The binder covered a patch on a response regulator from Oligoflexus where exposed, largely nonpolar helix faces met loops bearing acidic side chains and a tryptophan. It was a 64-residue minibinder with two helices facing this surface. All structures and binding effects described here came from computation, and none was measured.

Target sequence: MKRVLLIDDDPVFTSIATQACRDYGFEIESVPSLTQFKLQSLDGYDAFMVDYDLEDGTGDQVLEFLTENKIDRPVAMISATNHVEDADSTVILHPYTFVSKWQDTESFFQELQKVL

Starting binder sequence: MSKKEVIEKMRELYEKTAQEFLDKIEELEKKAEDGDKEIEKEIIKTQKKLYVTMQAFLWYLKNQ

Co-folded model of the target and the binder:
């Protein structure tokens, strides 16, 4: 069972993701913001799921914080947009794989299993 | 808590969250009267977020 920290400000998505994830081998804890993420102890997580679109910042700032804290764990960057629209040159800070939220929940978690 | 009470609480959370997205879209539409392309992008992004929230809730209902 992999322990995952999810950074996402959608309370419906996060509640449902936390319920659904065990069937895919994940145990998810969530924080709703970049500010709350920065307050977490990061030692206990095997991977991170990072929403690109946060009210108080972007997923790039989460990646920057992970780099600054020398966290070497897999990251799935998630977004309501598709993967083609998110493909740019900003990937230098911390390795990640894009996983689109623009799909049904089962397909979303099946894709996460492949990358985390 | 009963199964009905759990489903009802999730539906209430969904309705509140969806309404917050709809309210944001309405506010952005008022600002968009100036033809701001950044506001138009934010409207589309907010619409996509609402769709994601809705799909998660539909999955939840299907799997109860």
């Amino acid at each position: 069972m992999k322990r995952v920290l999810l950074i996402d400000d959608d309370p419906v998505f996060t509640s449902i993701a936390t319920q659904a994830c065990r069937d895919y081998g994940f145990e998810i804890e969530s924080v709703p913001s970049l500010t709350q993420f920065k307050l977490q102890s990061l030692d206990g997580y095997d991977a991170f799921m990072v929403d690109y679109d946060l009210e108080d910042g972007t997923g790039d700032q989460v990646l920057e914080f992970l780099t600054e804290n020398k966290i070497d764990r897999p990251v799935a960057m998630i977004s309501a947009t598709n993967h083609v629209e998110d493909a740019d040159s900003t990937v230098i800070l911390h390795p990640y794989t894009f996983v689109s939220k623009w799909q049904d929940t089962e397909s979303f978690f099946q894709e996460l299993q492949k990358v985390l | 808590m009963s199964k009905k009470e759990v489903i009802e609480k999730m539906r209430e959370l969904y309705e509140k969250t969806a309404q917050e997205f709809l309210d944001k879209i309405e506010e952005l539409e008022k600002k968009a009267e100036d033809g701001d392309k950044e506001i138009e992008k934010e409207i589309i992004k907010t619409q996509k977020k609402l769709y994601v929230t809705m799909q998660a809730f539909l999955w939840y209902l299907k799997n109860q």

Each round mutated the incumbent, the best binder so far, beginning with this one.

Round 1 introduced Y14→W/K48→V/Y51→M. Binder Y14, in helix 1, had grazed target V12, while K48 and Y51, in helix 2, lay against target W102. Predicted affinity turned out lower. W14 settled on target V12, and M51 and binder Q55 touched target W102, but V48 left that ring for target A80. A short valine may have covered the tryptophan poorly, though no mutation was tested separately.

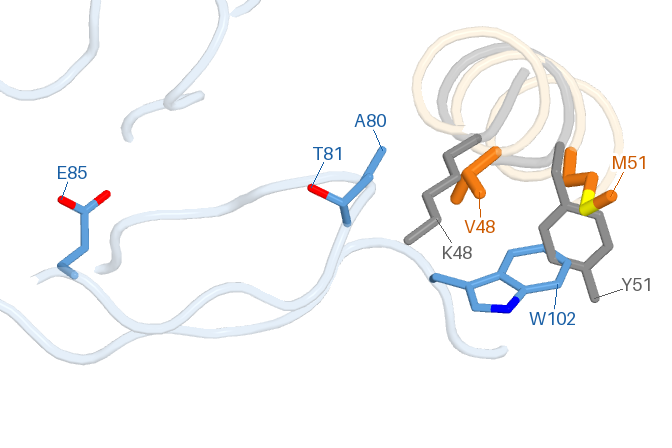
K48→V/Y51→M near target A80, T81 and W102, with old side chains in gray, new ones in orange and target residues in blue. The close-ups each come from a single predicted structure, whose polar contacts are dashed; a bond that most other predictions lack is treated as absent in the text.

Round 2 tried K45→I/K48→R/V52→L, all in helix 2. K45 had formed a salt bridge with target D53, K48 rested on target W102, and V52 nestled among target F13, A80, K101 and W102. The variant's computed affinity was far below the incumbent's. I45 still touched D53 without the charge pairing, and R48 kept W102. L52 lost F13, and binder A56 lost target I16, suggesting that the longer leucine might have propped the helix away.

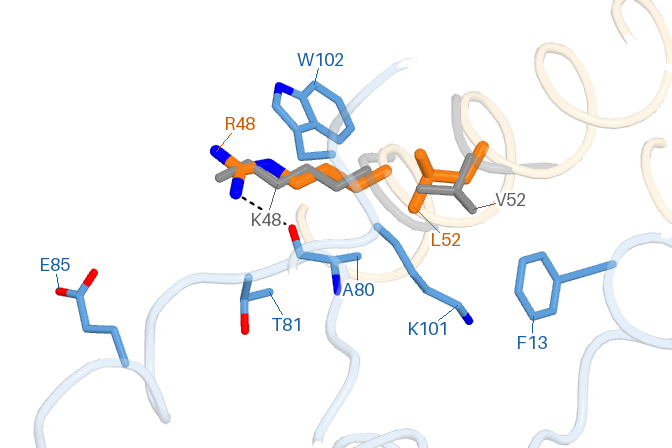
V52→L/K48→R among target F13, A80, K101 and W102.

Round 3 made Y60→K at the end of helix 2, where the tyrosine had covered target I16 and Q19. Versus the incumbent, it was predicted to bind far worse. Lysine still reached I16 and hydrogen-bonded to Q19, while binder K49 lost target D53. A thin, charged chain was probably a poor substitute for a broad ring over the nonpolar I16.

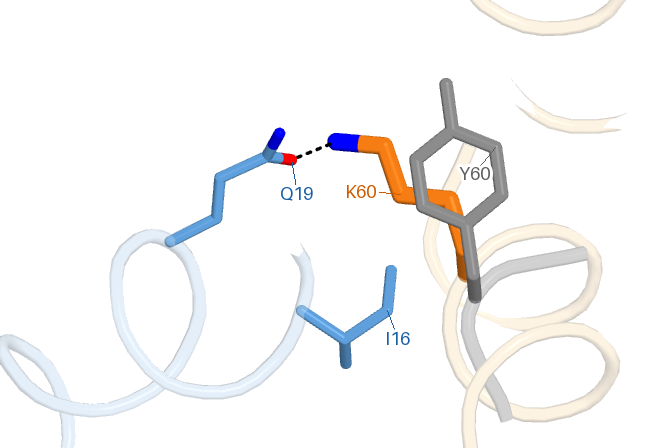
Y60→K beside target I16 and Q19.

Round 4 tested K49→H, replacing a helix 2 lysine that lay against target D53. With this mutation, modelled affinity slipped. Histidine hydrogen-bonded to D53 and also touched target A80, so the contacts alone did not explain the decline. Giving up a positive charge beside acidic loops was a plausible cause.

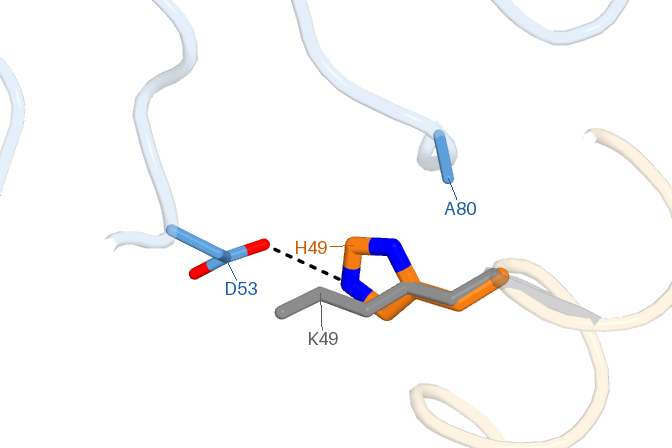
K49→H beside target D53 and A80.

Round 5 made V52→T at the valine enclosed by target F13, A80, K101 and W102. By the model's reckoning, this was a weaker binder than the incumbent. Threonine retained only K101, and binder K45 lost its salt bridge, although K49 gained one with target D9. Because threonine is nearly valine's shape, the likely problem was a hydroxyl group in a site suited to hydrocarbon.

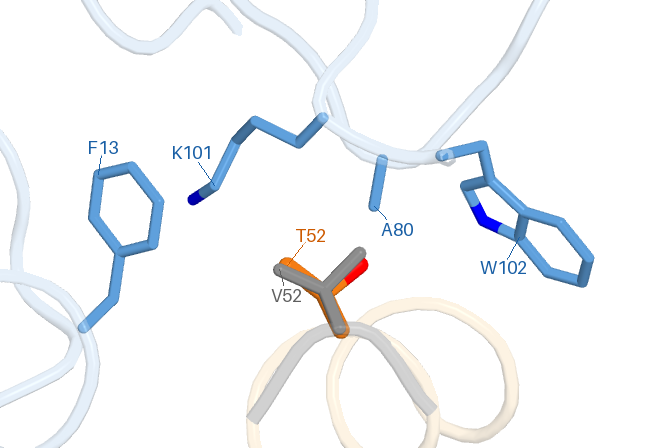
V52→T among target F13, A80, K101 and W102.

Round 6 introduced F21→Y in helix 1, where the phenylalanine had only brushed target D10. The predicted outlook for binding was positive. The added hydroxyl hydrogen-bonded to D10, apparently outweighing the loss of contacts from binder V52 to target F13 and from binder A56 to target I16. Tyrosine kept the ring while offering the carboxylate a donor. This variant became the incumbent.

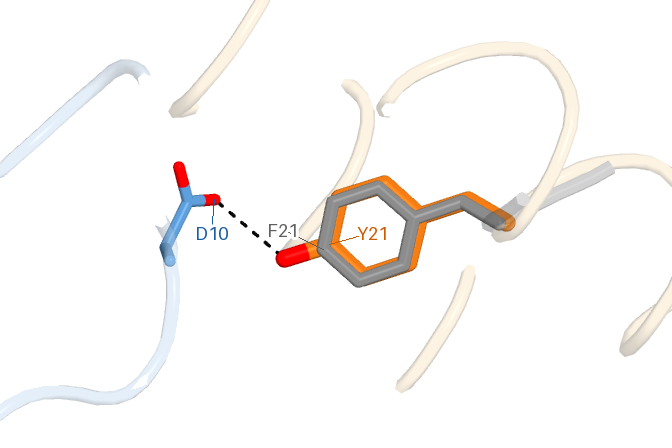
F21→Y beside target D10.

Round 7 combined K48→Y/Y51→I/W59→F in helix 2. In the incumbent, K48 touched target T81 and W102, Y51 touched W102, and W59 spanned target I16, A20 and T105. Predicted affinity came out about unchanged. The replacements kept those partners, with Y48 adding target A80 and F59 adding target E106, while binder M10 and K49 each lost contact. Gains and losses may have cancelled, and the incumbent stayed.

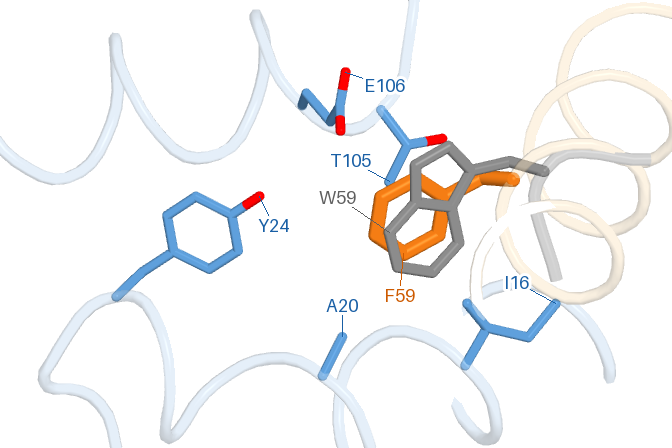
W59→F near target I16, A20, T105 and E106.

Round 8 brought M10→L/Y51→P/Y60→W. M10, in helix 1, had lain on target S15 and I16, Y51 on target W102, and Y60 on I16. Affinity appeared far lower in the model than the incumbent's. L10 lost S15, while W60 kept I16 and hydrogen-bonded to target Q19. P51 still touched W102, but nearby binder K45, K48 and K49 lost contacts with target D53 or W102. Proline cannot donate a helix's backbone hydrogen bond, so distortion of helix 2 was the leading suspect.

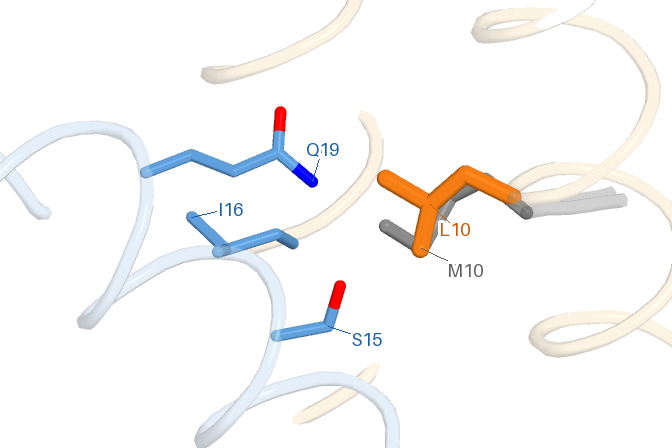
M10→L near target S15, I16 and Q19.

Round 9 tested K48→I alone, at the lysine lying along target T81 and W102. It was expected to bind worse than the incumbent. Isoleucine kept W102 and reached target A80, but lost T81. Together with the valine and tyrosine variants, this hinted that reach mattered here more than simple hydrophobicity.

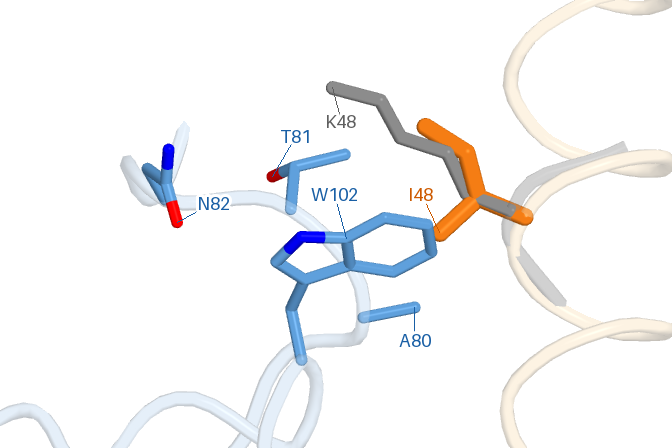
K48→I near target A80, T81 and W102.

Round 10 made V52→G/F57→Y/Y60→A along helix 2. V52 had contacted target A80, K101 and W102, F57 skimmed target V12 and I16, and Y60 covered I16. Modelled affinity fell steeply. The binder shifted on the target, all the new residues made only glancing contact, and the bond from binder Y21 to target D10 disappeared. Stripping the side chains at 52 and 60 probably removed supports that new salt bridges from binder K49 could not replace.

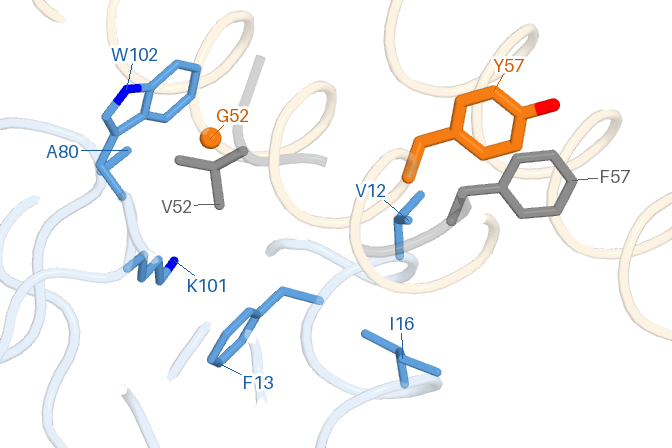
V52→G/F57→Y near target V12, I16, A80, K101 and W102.

Round 11 tried K45→L/V52→F/A56→S. K45 had paired with target D53, V52 sat against target A80, K101 and W102, and A56, a turn further along, hardly reached target I16 and T105. The model judged this a much weaker binder. L45 touched D53 without a salt bridge, and S56 remained marginal. F52 met target F13 and K101 but lost A80 and W102, as though the ring were too large for valine's niche, although the other mutations could have contributed.

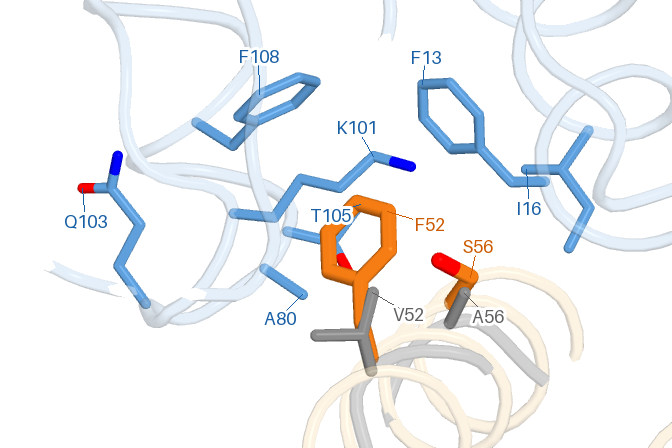
V52→F/A56→S near target F13, I16, A80, K101 and T105.

Round 12 introduced L13→I/V52→T/F57→L. L13, in helix 1, had rested on target P11 and V12, V52 occupied its niche by target W102, and F57 lay at the fringe of target V12 and I16. The predicted outlook was strongly negative. The variant could not be placed reliably on the target, so its contacts were unknown. V52→T had already been unfavorable alone, and the other mutations may have compounded it.

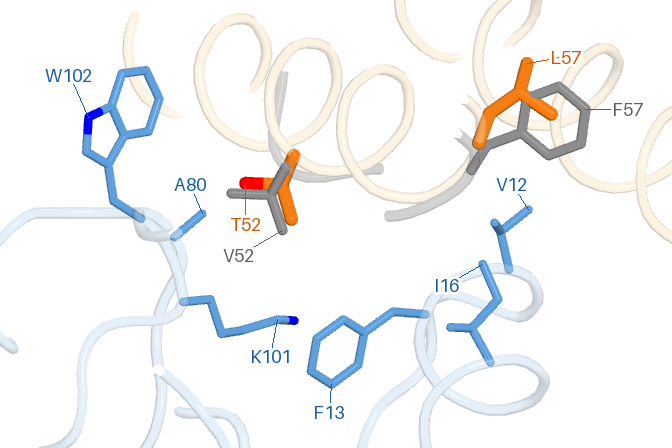
V52→T/F57→L, overlaid on the incumbent's pose, near target V12, I16, A80, K101 and W102.

Round 13 isolated F57→Y, at the ring that skimmed target V12 and I16. Computed affinity turned out essentially unchanged, and the incumbent was retained. Y57 only grazed V12, with small contact changes elsewhere. The position seemed peripheral, which pointed to V52→G or Y60→A as the source of the decline in round 10.

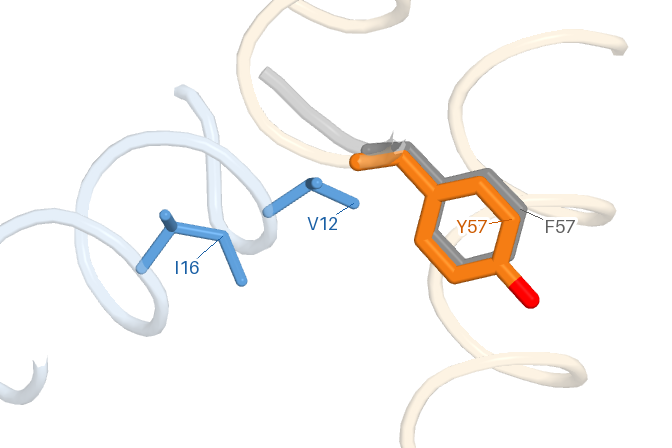
F57→Y near target V12 and I16.

Round 14 combined A32→L/K45→I/Y51→H. A32, in the binder's loop, had no lasting target contact, K45 paired with target D53, and Y51 lay on target W102. The variant's predicted affinity exceeded the incumbent's. L32 stayed clear of the target, while I45 and H51 touched D53 and W102, respectively. Binder K49 gained a salt bridge to target D9, and binder Q55 hydrogen-bonded to the backbone of target Q103. The salt bridge at 45 thus seemed dispensable, though no single mutation could be credited. The whole set was carried forward.

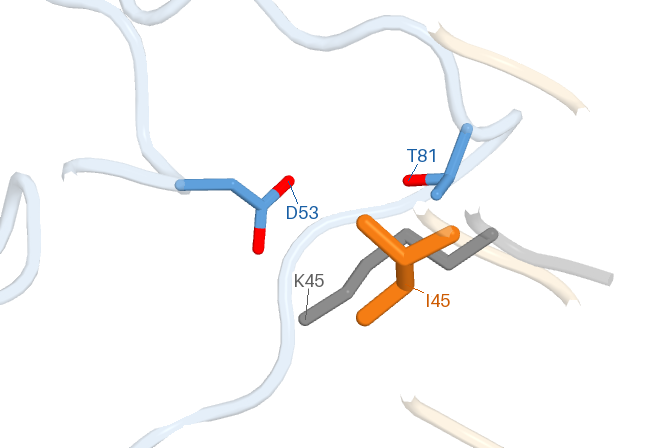
K45→I near target D53 and T81.

Round 15 made V6→K/A56→F/Y60→W. V6, in helix 1, had no consistent target contact, A56 scarcely reached target I16 and T105, and Y60 covered I16. Versus the incumbent, the variant was predicted to bind better. F56 extended among target F13, I16, T105, F108 and F109. W60 kept I16 and hydrogen-bonded to target Q19, which K6 only brushed. Binder Q55 added hydrogen bonds to target T105 and the K101 backbone. Filling the nonpolar hollow that alanine had left open was an appealing explanation, but it was not tested alone. This variant became the incumbent.

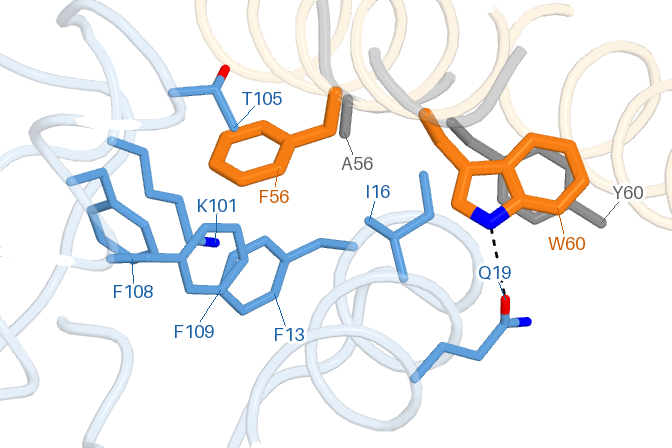
A56→F/Y60→W among target F13, I16, Q19, T105, F108 and F109.

Round 16 tested H51→R, where the histidine rested against target W102. Modelled affinity was roughly preserved, and the incumbent stayed. Arginine lay against the same ring. Both side chains have flat groups suited to an aromatic face, which may have made them interchangeable.

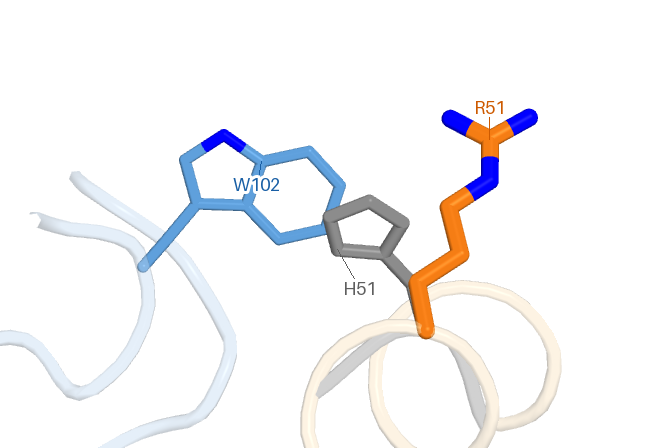
H51→R beside target W102.

Round 17 introduced E12→A/T53→S/W60→F. Binder E12, in helix 1, had no steady partner on the target. Binder T53, in helix 2, hydrogen-bonded to target D10 and touched target V12, while W60 covered target I16 and bonded to target Q19. By the model's reckoning, the variant was about as good a binder as the incumbent, and it was not adopted. S53 kept D10 but lost V12, F60 kept I16 but lost Q19, and helix 1 gained a little contact. The hydroxyl at 53 and the ring at 60 seemed to be the features that mattered.

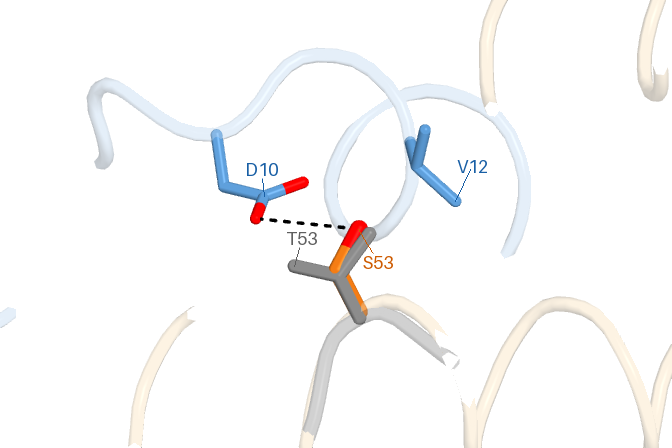
T53→S beside target D10 and V12.

The best design overall was that of round 15, carrying V6→K/F21→Y/A32→L/K45→I/Y51→H/A56→F/Y60→W. It was predicted to bind far better than the starting design, through a confidently modelled interface.

Final binder sequence: MSKKEKIEKMRELYEKTAQEYLDKIEELEKKLEDGDKEIEKEIIITQKKLHVTMQFFLWWLKNQ

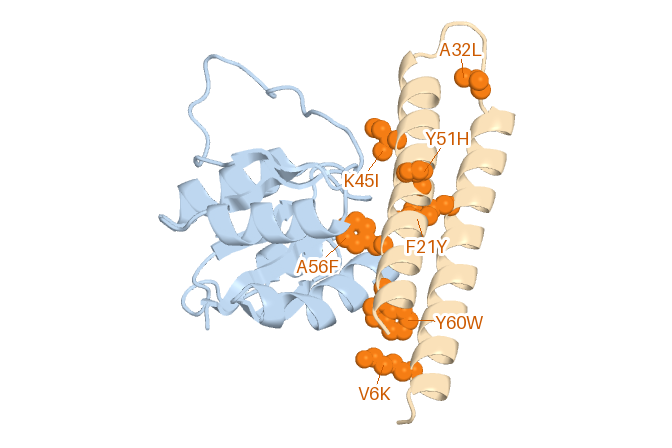
The final complex, with the target in pale blue, the binder in pale orange and side chains that differ from the start as orange spheres.

The predictions favored aromatic cover for the target's nonpolar helical surface: phenylalanine at binder position 56 reaching toward target F13, F108 and F109, and rings at 59 and 60 over target I16. Beside target A80, K101 and W102, they favored a compact, nonpolar valine at 52, since every variant that replaced it fared worse. Target W102 was flanked by a long side chain at 48 and a more permissive position 51, where histidine and arginine served alike. Binder L13 and T17 covered target P11 and V12.

Around this core, the predictions favored hydroxyls at binder positions 21 and 53 for target D10, lysine at 49 near target D9 and D53, and glutamine at 55 bonding to target T105 and the neighboring backbone. Binder K24 paired with target E55, while position 45 did not appear to need a charge. The changes to avoid were a polar or differently sized residue at 52, a short branched one at 48, histidine at 49, loss of the ring at 60 and, probably, proline within helix 2.